Nanobody variants against ribosomal protein bS20

The target is small ribosomal subunit protein bS20 from a Planctomycetota bacterium.

Target sequence: MANSLQAKKRIRQNEKSRLRNKGAKSEIKTLTKKFHSMVESQDKAGAESAFQELSSCLDKAAKNNLYHRNNIARQKSTIAGLLAGLNG

Starting nanobody, numbered sequentially along the chain: QVQLVESGGGLVRPGGSLRLSCAASGSISSFDYMGWYRQAPGKQRELVARITSFGITLYADSVKGRFTISRDNAKNAVYLQMNSLKPEDTAVYYCNAEEWDDGYDEYWGQGTQVTVSS

Computed backbone of the complex, before any changes:
């Protein structure tokens, strides 16, 4: 009986964490597409805004170990280079 | 599971040209990035070129103006045209693909050797 209450609490906490992680992954997916689209269309202001949002999400993902830091670093390097090419 | 296979490497004299191909075993249309990396003996793997799903390209400074990346979604392939080759371009060249969907997927080919020597 006592273990079922602890199990129910643990299930609830795991579900909360799972939804939070799913939301973060979905946001990174969406912002990646948004950033690429704005760079493709030569929208400098939009690309800079999307870059800041995406970088922030990537930094949070790295801090929370949602993705390997090397993969995050590669993505950040790529989006920085794409933005620099647009401004230069 | 998508597999990437590189081809087109070889031995070439300085100033020469090579065209690398990367064939994917499945559709590449969903990949956010495809590209080429290279690794010379005793050195770290480094970016050569990347191309987005929208066709936007990024090059390492050391290859700008000499190399051109392109992709053909219908053939599920990515290409690297390498012109004005230098001995410093000698390396194993790896095809790479990344997808930032509801997770992260990363694919690498096994590499093709490019040697620039007189």
């Amino acid at each position: 009986m006592a273990n079922s209450l602890q199990a129910k609490k643990r299930i609830r906490q795991n579900e909360k964490s799972r939804l939070r992680n799913k939301g973060a992954k979905s946001e990174i997916k969406t912002l990646t597409k948004k950033f690429h689209s704005m760079v493709e269309s030569q929208d400098k202001a939009g690309a800079e805004s999307a870059f800041q949002e995406l970088s922030s999400c990537l930094d949070k993902a790295a801090k929370n170990n949602l993705y390997h830091r090397n993969n995050i670093a590669r993505q950040k390097s790529t989006i920085a280079g794409l933005l620099a090419g647009l401004n230069g | 599971q998508v597999q990437l296979v590189e081809s087109g490497g070889g031995l070439v004299r300085p100033g020469g040209s090579l065209r690398l191909s990367c064939a994917a075993s499945g559709s590449i249309s969903s990949f956010d990035y495809m590209g080429w990396y290279r690794q010379a003996p005793g050195k770290q793997r480094e970016l050569v070129a990347r191309i987005t799903s929208f066709g936007i390209t990024l090059y390492a400074d050391s290859v700008k103006g000499r190399f051109t990346i392109s992709r053909d979604n219908a053939k599920n392939a990515v290409y690297l045209q390498m012109n004005s080759l230098k001995p410093e371009d000698t390396a194993v060249y790896y095809c790479n693909a990344e997808e930032w969907d509801d997770g992260y997927d990363e694919y690498w080919g096994q590499g093709t050797q490019v040697t620039v020597s007189s």

All structures and effects on binding described here are computed, and none has been measured.

The first round changes the nanobody's arginine 50 to proline, a swap expected to reduce affinity sharply. Arg50 sits in CDR2 and forms a hydrogen bond with the target's Thr78. With proline there, no reliable bound structure emerges. Proline cannot donate that bond, and its ring restricts the backbone, so either the missing contact or a distorted strand could be responsible. The starting design remains the running best.

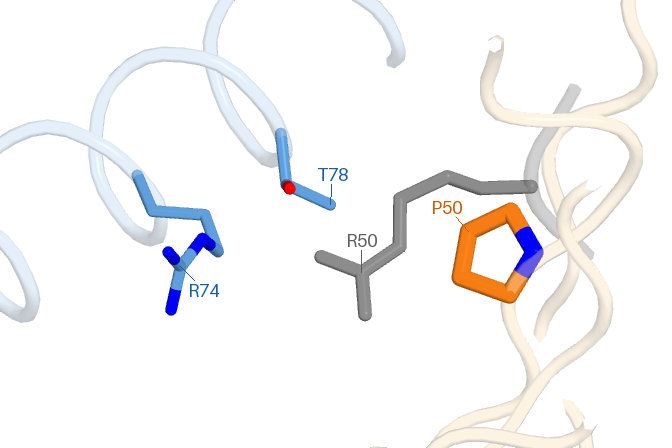
Arginine 50 to proline near the target's Arg74 and Thr78, with the old side chain in gray, the new one in orange and target residues in blue. Each close-up shows one of several predicted models, with close polar atoms joined by dashes; some don't hold up in repeat predictions, and the text doesn't count them.

Next, isoleucine 56 to valine, also in CDR2, is expected to enhance affinity. The isoleucine rests against the target's Val39 and Glu40. Valine keeps those contacts and also meets the target's Leu82, despite being shorter by a carbon. A plausible reading is that the smaller branched side chain fits more snugly into the hydrophobic patch formed by Val39 and Leu82. This variant becomes the running best, and Val56 is carried forward.

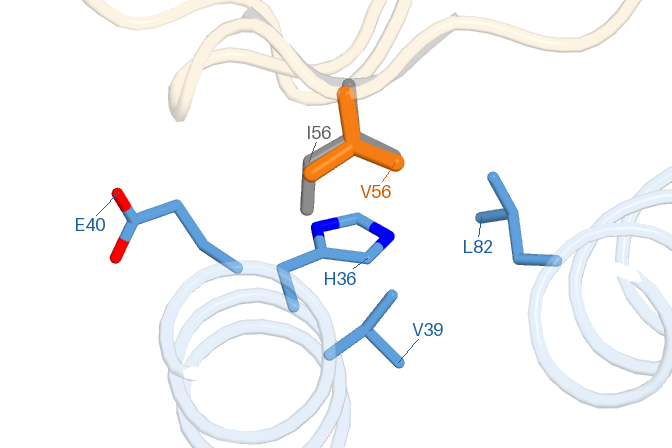
Isoleucine 56 to valine, with the target's His36, Val39, Glu40 and Leu82.

A large drop in affinity is expected from the following swap, the nanobody's leucine 58 to proline. This leucine, at the end of CDR2, lies against Thr78 and Gly81 on a target helix, where glycine's lack of a side chain leaves room for a hydrophobic group. The proline variant cannot be placed on the target with confidence. Proline probably covers that surface poorly, and it may also disturb the nanobody's strand by removing a backbone NH. Leu58 stays.

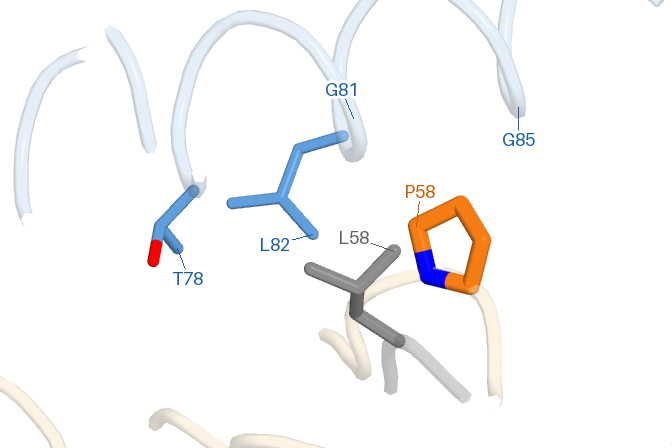
Leucine 58 to proline, laid onto the earlier design's pose, beside the target's Thr78, Gly81, Leu82 and Gly85.

In round four, phenylalanine 54 to threonine is expected to reduce affinity. The CDR2 phenylalanine lies across the target's His36, Ser37 and Glu40, whereas threonine only grazes His36 and Glu40. Elsewhere, the nanobody's Arg50 settles against the target's Thr78, while its Thr52 loses contact with the target's Leu82. Threonine is likely too short and polar to cover this stretch of helix, and the swap is dropped.

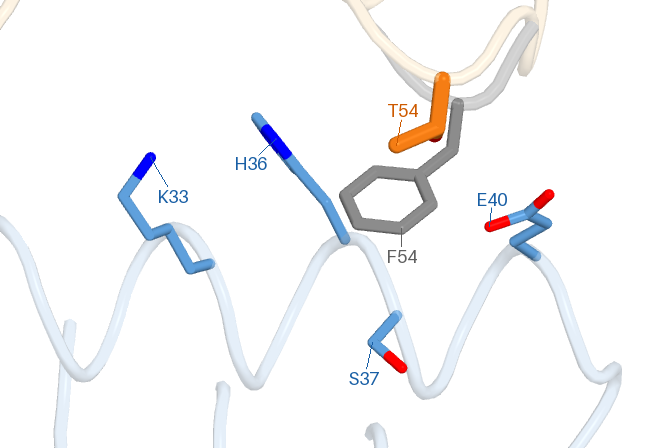
Phenylalanine 54 to threonine, shown with the target's Lys33, His36, Ser37 and Glu40.

Changing tyrosine 33 to tryptophan in CDR1 is expected to reduce affinity greatly. Tyr33 nestles against the target's His36, Gln75 and Thr78 and forms hydrogen bonds with His36 and Gln75, bridging two helices. The tryptophan variant yields no dependable model of the complex. Its larger ring system may not fit between those residues, and it lacks the hydroxyl that suits their polar groups. The running best is unchanged.

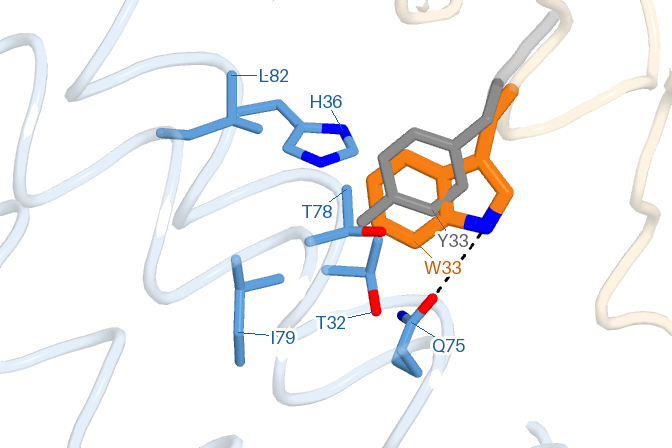
Tyrosine 33 to tryptophan among the target's Thr32, His36, Gln75, Thr78, Ile79 and Leu82.

Round six takes tyrosine 33 to phenylalanine, and affinity is expected to fall steeply. Again the binding geometry is left uncertain. Phenylalanine retains the ring that lies against the target's His36, Gln75 and Thr78, and removes only the hydroxyl. That suggests the hydrogen bonding to His36 and Gln75 is central, and that an aromatic ring of the same size is not enough. Tyr33 is kept.

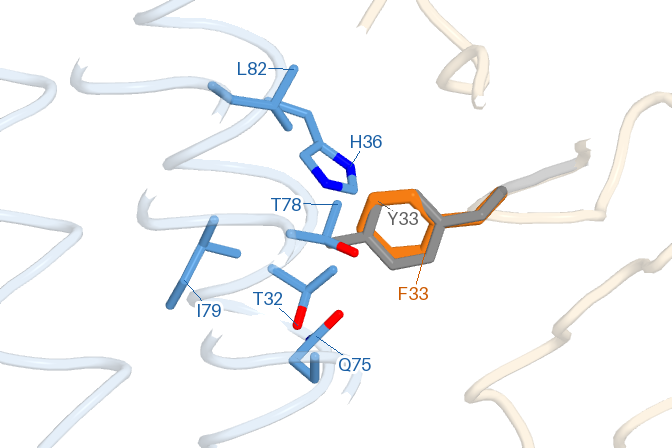
Tyrosine 33 to phenylalanine, overlaid on the earlier design's pose, with the target's His36, Gln75, Thr78 and nearby residues.

Glycine 103 to alanine, in CDR3, is expected to enhance affinity. The glycine only brushes the target's Lys25 and Tyr67, and the alanine has no consistent contact with the target. The nanobody's Asp101 also loses its salt bridge to the target's Lys29. These contacts do not explain the gain. Alanine allows fewer backbone conformations than glycine and might steady the loop, but that is conjecture. The running best now carries Val56 and Ala103.

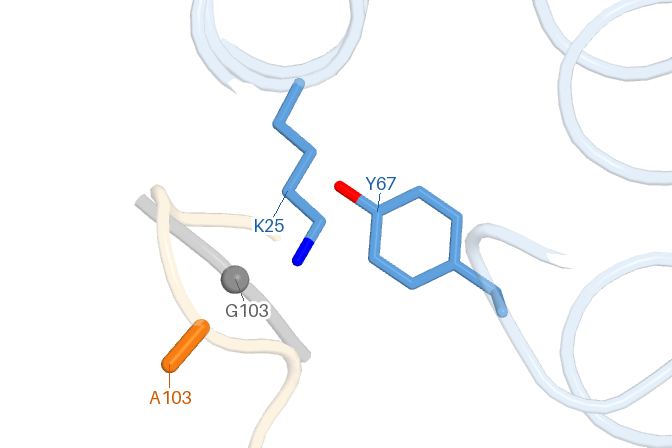
Glycine 103 to alanine, with the target's Lys25 and Tyr67.

Round eight swaps tryptophan 100 to methionine and is expected to reduce affinity by a wide margin. This CDR3 tryptophan fills a pocket lined by the target's Ile28, Leu58, Tyr67, Asn71, Ile72 and Gln75, and it forms a hydrogen bond with Gln75. Methionine still reaches Ile28, Tyr67 and Gln75, but gives up the rest, including the hydrogen bond. A new contact between the nanobody's Phe54 and the target's Lys33 does not make up the difference. The pocket seems to need a broad, rigid ring that a thin, flexible chain cannot replace, so Trp100 stays.

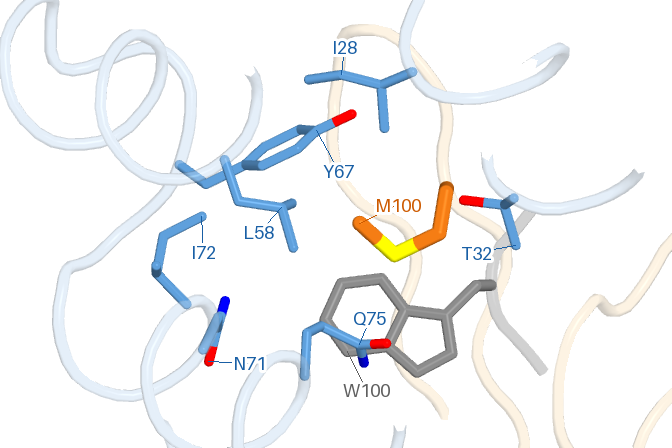
Tryptophan 100 to methionine, surrounded by the target's Ile28, Thr32, Leu58, Tyr67, Asn71, Ile72 and Gln75.

For tyrosine 33 to glycine, the expectation is a severe reduction in affinity. Glycine removes both the ring that meets the target's His36, Gln75 and Thr78 and the hydroxyl available for hydrogen bonding, and no trustworthy complex results. With tryptophan and phenylalanine also faring badly, the site appears to need tyrosine's particular combination of shape and polarity. The swap is not kept.

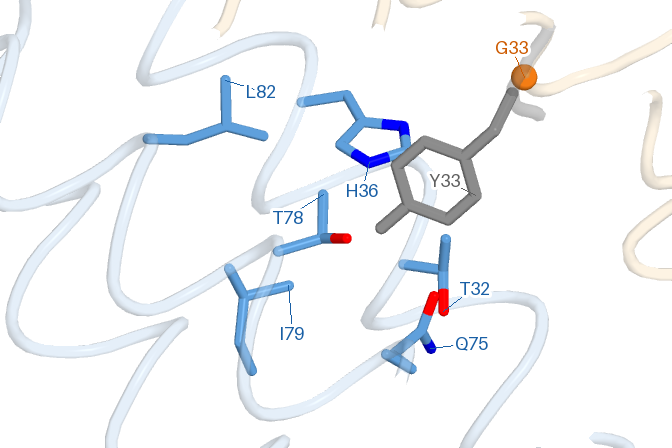
Tyrosine 33 to glycine, placed on the earlier design's pose, with the target's His36, Gln75, Thr78 and their neighbors.

Phenylalanine 54 to tyrosine is expected to leave affinity about the same. Tyrosine lies on the target's His36, Ser37 and Glu40 just as phenylalanine does, and its hydroxyl picks up no hydrogen bond to the target. Farther away, the nanobody's Trp100 loses its hydrogen bond with the target's Gln75. The ring presumably does the same work in both variants, with the hydroxyl adding little. The running best keeps Phe54.

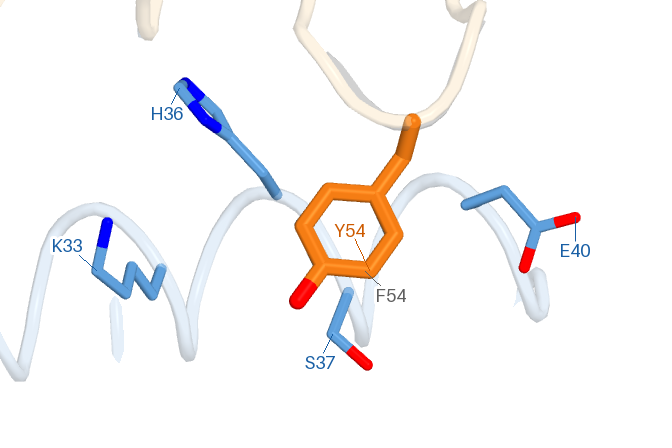
Phenylalanine 54 to tyrosine beside the target's Lys33, His36, Ser37 and Glu40.

Round eleven changes phenylalanine 54 to tryptophan, which is expected to reduce affinity substantially. Where phenylalanine sits across the target's His36, Ser37 and Glu40, tryptophan gives no convincing bound arrangement. A single ring is accommodated here, so the fused rings may simply be too bulky to lie on the helix without displacing the rest of the nanobody. The swap is set aside.

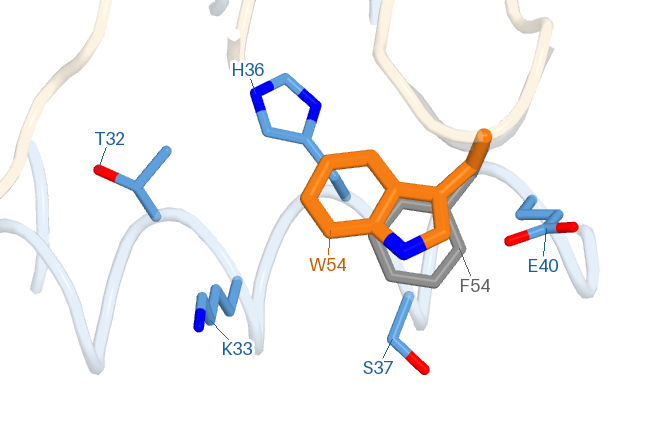
Phenylalanine 54 to tryptophan, with the target's Thr32, Lys33, His36, Ser37 and Glu40.

Affinity is expected to drop heavily when aspartate 32 is changed to tyrosine. In the running best, this CDR1 aspartate touches the target's Thr32 and forms a salt bridge with its Lys33. The tyrosine variant has no well-defined position on the target. The swap removes a negative charge beside a lysine and adds a large ring, and this round cannot separate those effects. Asp32 remains.

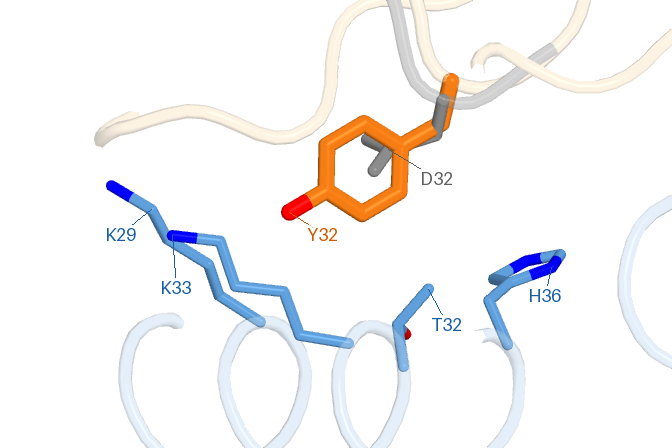
Aspartate 32 to tyrosine near the target's Lys29, Thr32, Lys33 and His36.

Swapping the nanobody's leucine 58 to isoleucine is expected to have little effect on affinity. Isoleucine keeps the contacts with the target's Thr78 and Gly81 and adds Leu82. Other contacts shift: the nanobody's Asp32 trades the target's Thr32 for His36, its Phe54 trades the target's Ser37 for Val39, and its Thr52 leaves the target's His36. The gains and losses appear to cancel, suggesting that either branched hydrophobic side chain can serve here. The running best retains leucine.

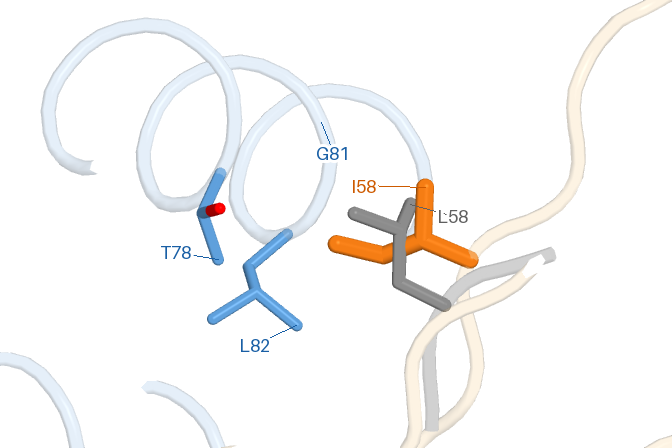
Leucine 58 to isoleucine, with the target's Thr78, Gly81 and Leu82.

In round fourteen, phenylalanine 54 to leucine is expected to enhance affinity. Leucine contacts the same target residues, His36, Ser37 and Glu40. In CDR3, the nanobody's Tyr104 gains a hydrogen bond to the target's Asn71, while its Trp100 loses the one to the target's Gln75. The contacts alone do not settle why leucine is preferred. One inference fits every variant here: the site favors a medium-sized hydrophobic group, with threonine too small, tryptophan too large, and leucine adapting to the helix better than a flat ring. Leu54 joins Val56 and Ala103 in the running best.

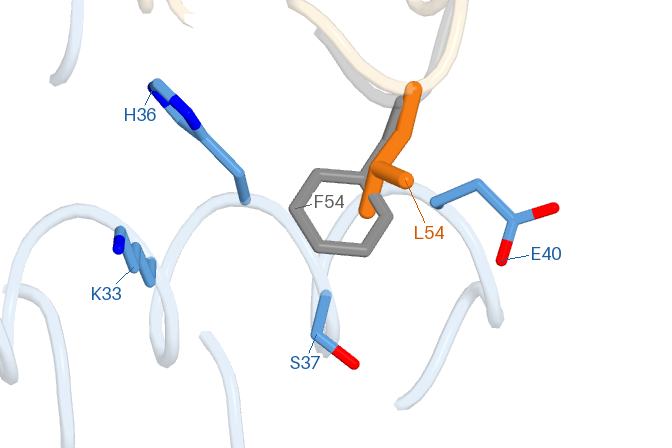
Phenylalanine 54 to leucine, alongside the target's Lys33, His36, Ser37 and Glu40.

No appreciable change in affinity is expected from methionine 34 to isoleucine. Neither side chain at this CDR1 position stays in contact with the target. The variant loses a backbone hydrogen bond between the nanobody's Asp102 and the target's Lys25, as well as the bond between its Tyr104 and the target's Asn71, so these may be minor contributors. Position 34 probably faces the nanobody's core, where one hydrophobic residue can stand in for another. Met34 is kept.

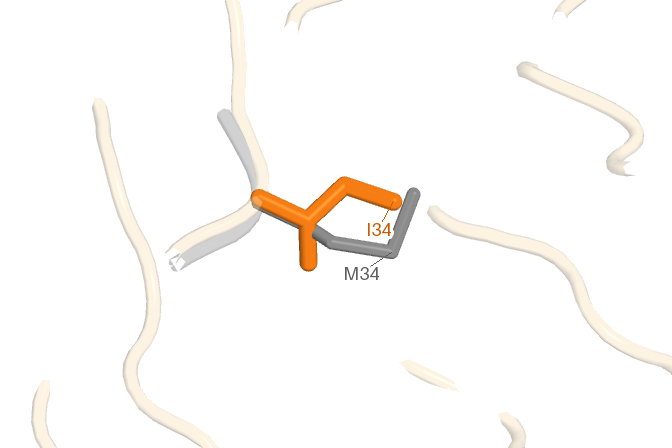
Methionine 34 to isoleucine, with no target residue close enough to be drawn.

Valine 56 to arginine is expected to reduce affinity markedly. Valine sits against the target's Val39 and Glu40. Arginine touches Val39 and Leu82, but loses Glu40 and forms no salt bridge with it, despite their opposite charges. The nanobody's Asp32, Thr52 and Leu54 also lose contact with the target's Thr32, His36 and Ser37, respectively. The long, charged side chain seems to fit this hydrophobic patch poorly and to unsettle its neighbors. The running best stands.

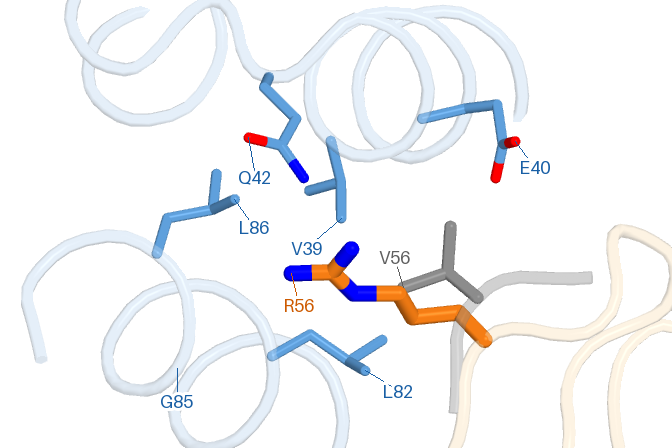
Valine 56 to arginine, with the target's Val39, Glu40, Gln42, Leu82, Gly85 and Leu86.

Round seventeen changes valine 56 to tyrosine, and a large reduction in affinity is expected. The valine's contacts with the target's Val39 and Glu40 give way to a complex that cannot be modelled reliably. Isoleucine, arginine and tyrosine are all larger than valine and all fare worse, which points to limited room at this site. Val56 stays.

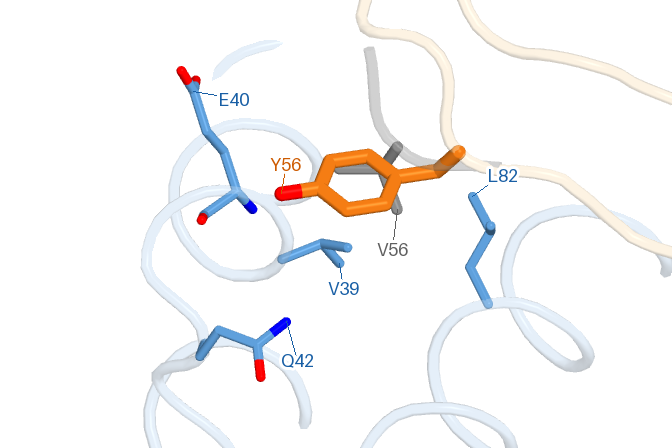
Valine 56 to tyrosine near the target's Val39, Glu40, Gln42 and Leu82.

The best design overall combines isoleucine 56 to valine, glycine 103 to alanine and phenylalanine 54 to leucine. It is expected to enhance affinity greatly over the starting nanobody, and its interface is predicted with confidence.

Final sequence: QVQLVESGGGLVRPGGSLRLSCAASGSISSFDYMGWYRQAPGKQRELVARITSLGVTLYADSVKGRFTISRDNAKNAVYLQMNSLKPEDTAVYYCNAEEWDDAYDEYWGQGTQVTVSS

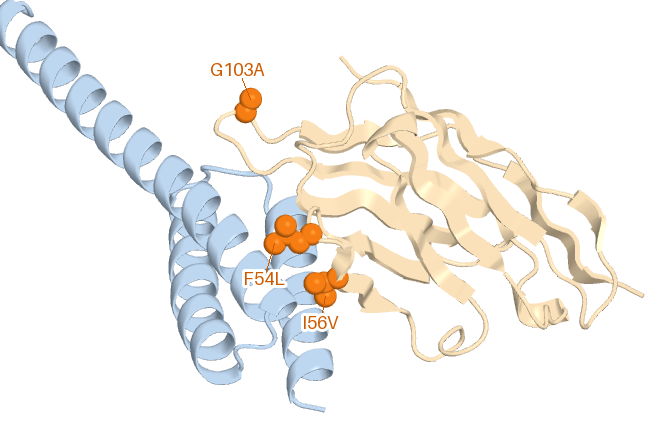
The whole final complex, with the target in pale blue, the nanobody in pale orange and the side chains that differ from the start as orange spheres.

On this target, the predictions favor a binder with two aromatic anchors. One is tyrosine at 33, with its ring and hydroxyl meeting the target's His36 and Gln75 beside Thr78. The other is tryptophan at 100, filling the pocket around the target's Ile28, Leu58, Tyr67 and Ile72. In CDR2 they favor compact aliphatic side chains: leucine at 54 over the target's His36, Ser37 and Glu40, valine at 56 against its Val39 and Glu40, and leucine or isoleucine at 58 over its Thr78 and Gly81. Alanine is preferred to glycine at 103, though it makes no steady contact.

The favored design also keeps Arg50, which bonds to the target's Thr78, and Asp32, although its salt bridge to the target's Lys33 is absent from the final model. The nanobody's Glu98, Tyr104 and Glu106 engage the target's Arg74, but none of them was varied, so their importance is untested. The predictions argue against proline at 50 or 58, replacing Tyr33 even with another aromatic, and methionine at 100. They also disfavor tyrosine at 32, threonine or tryptophan at 54, and long or bulky side chains at 56.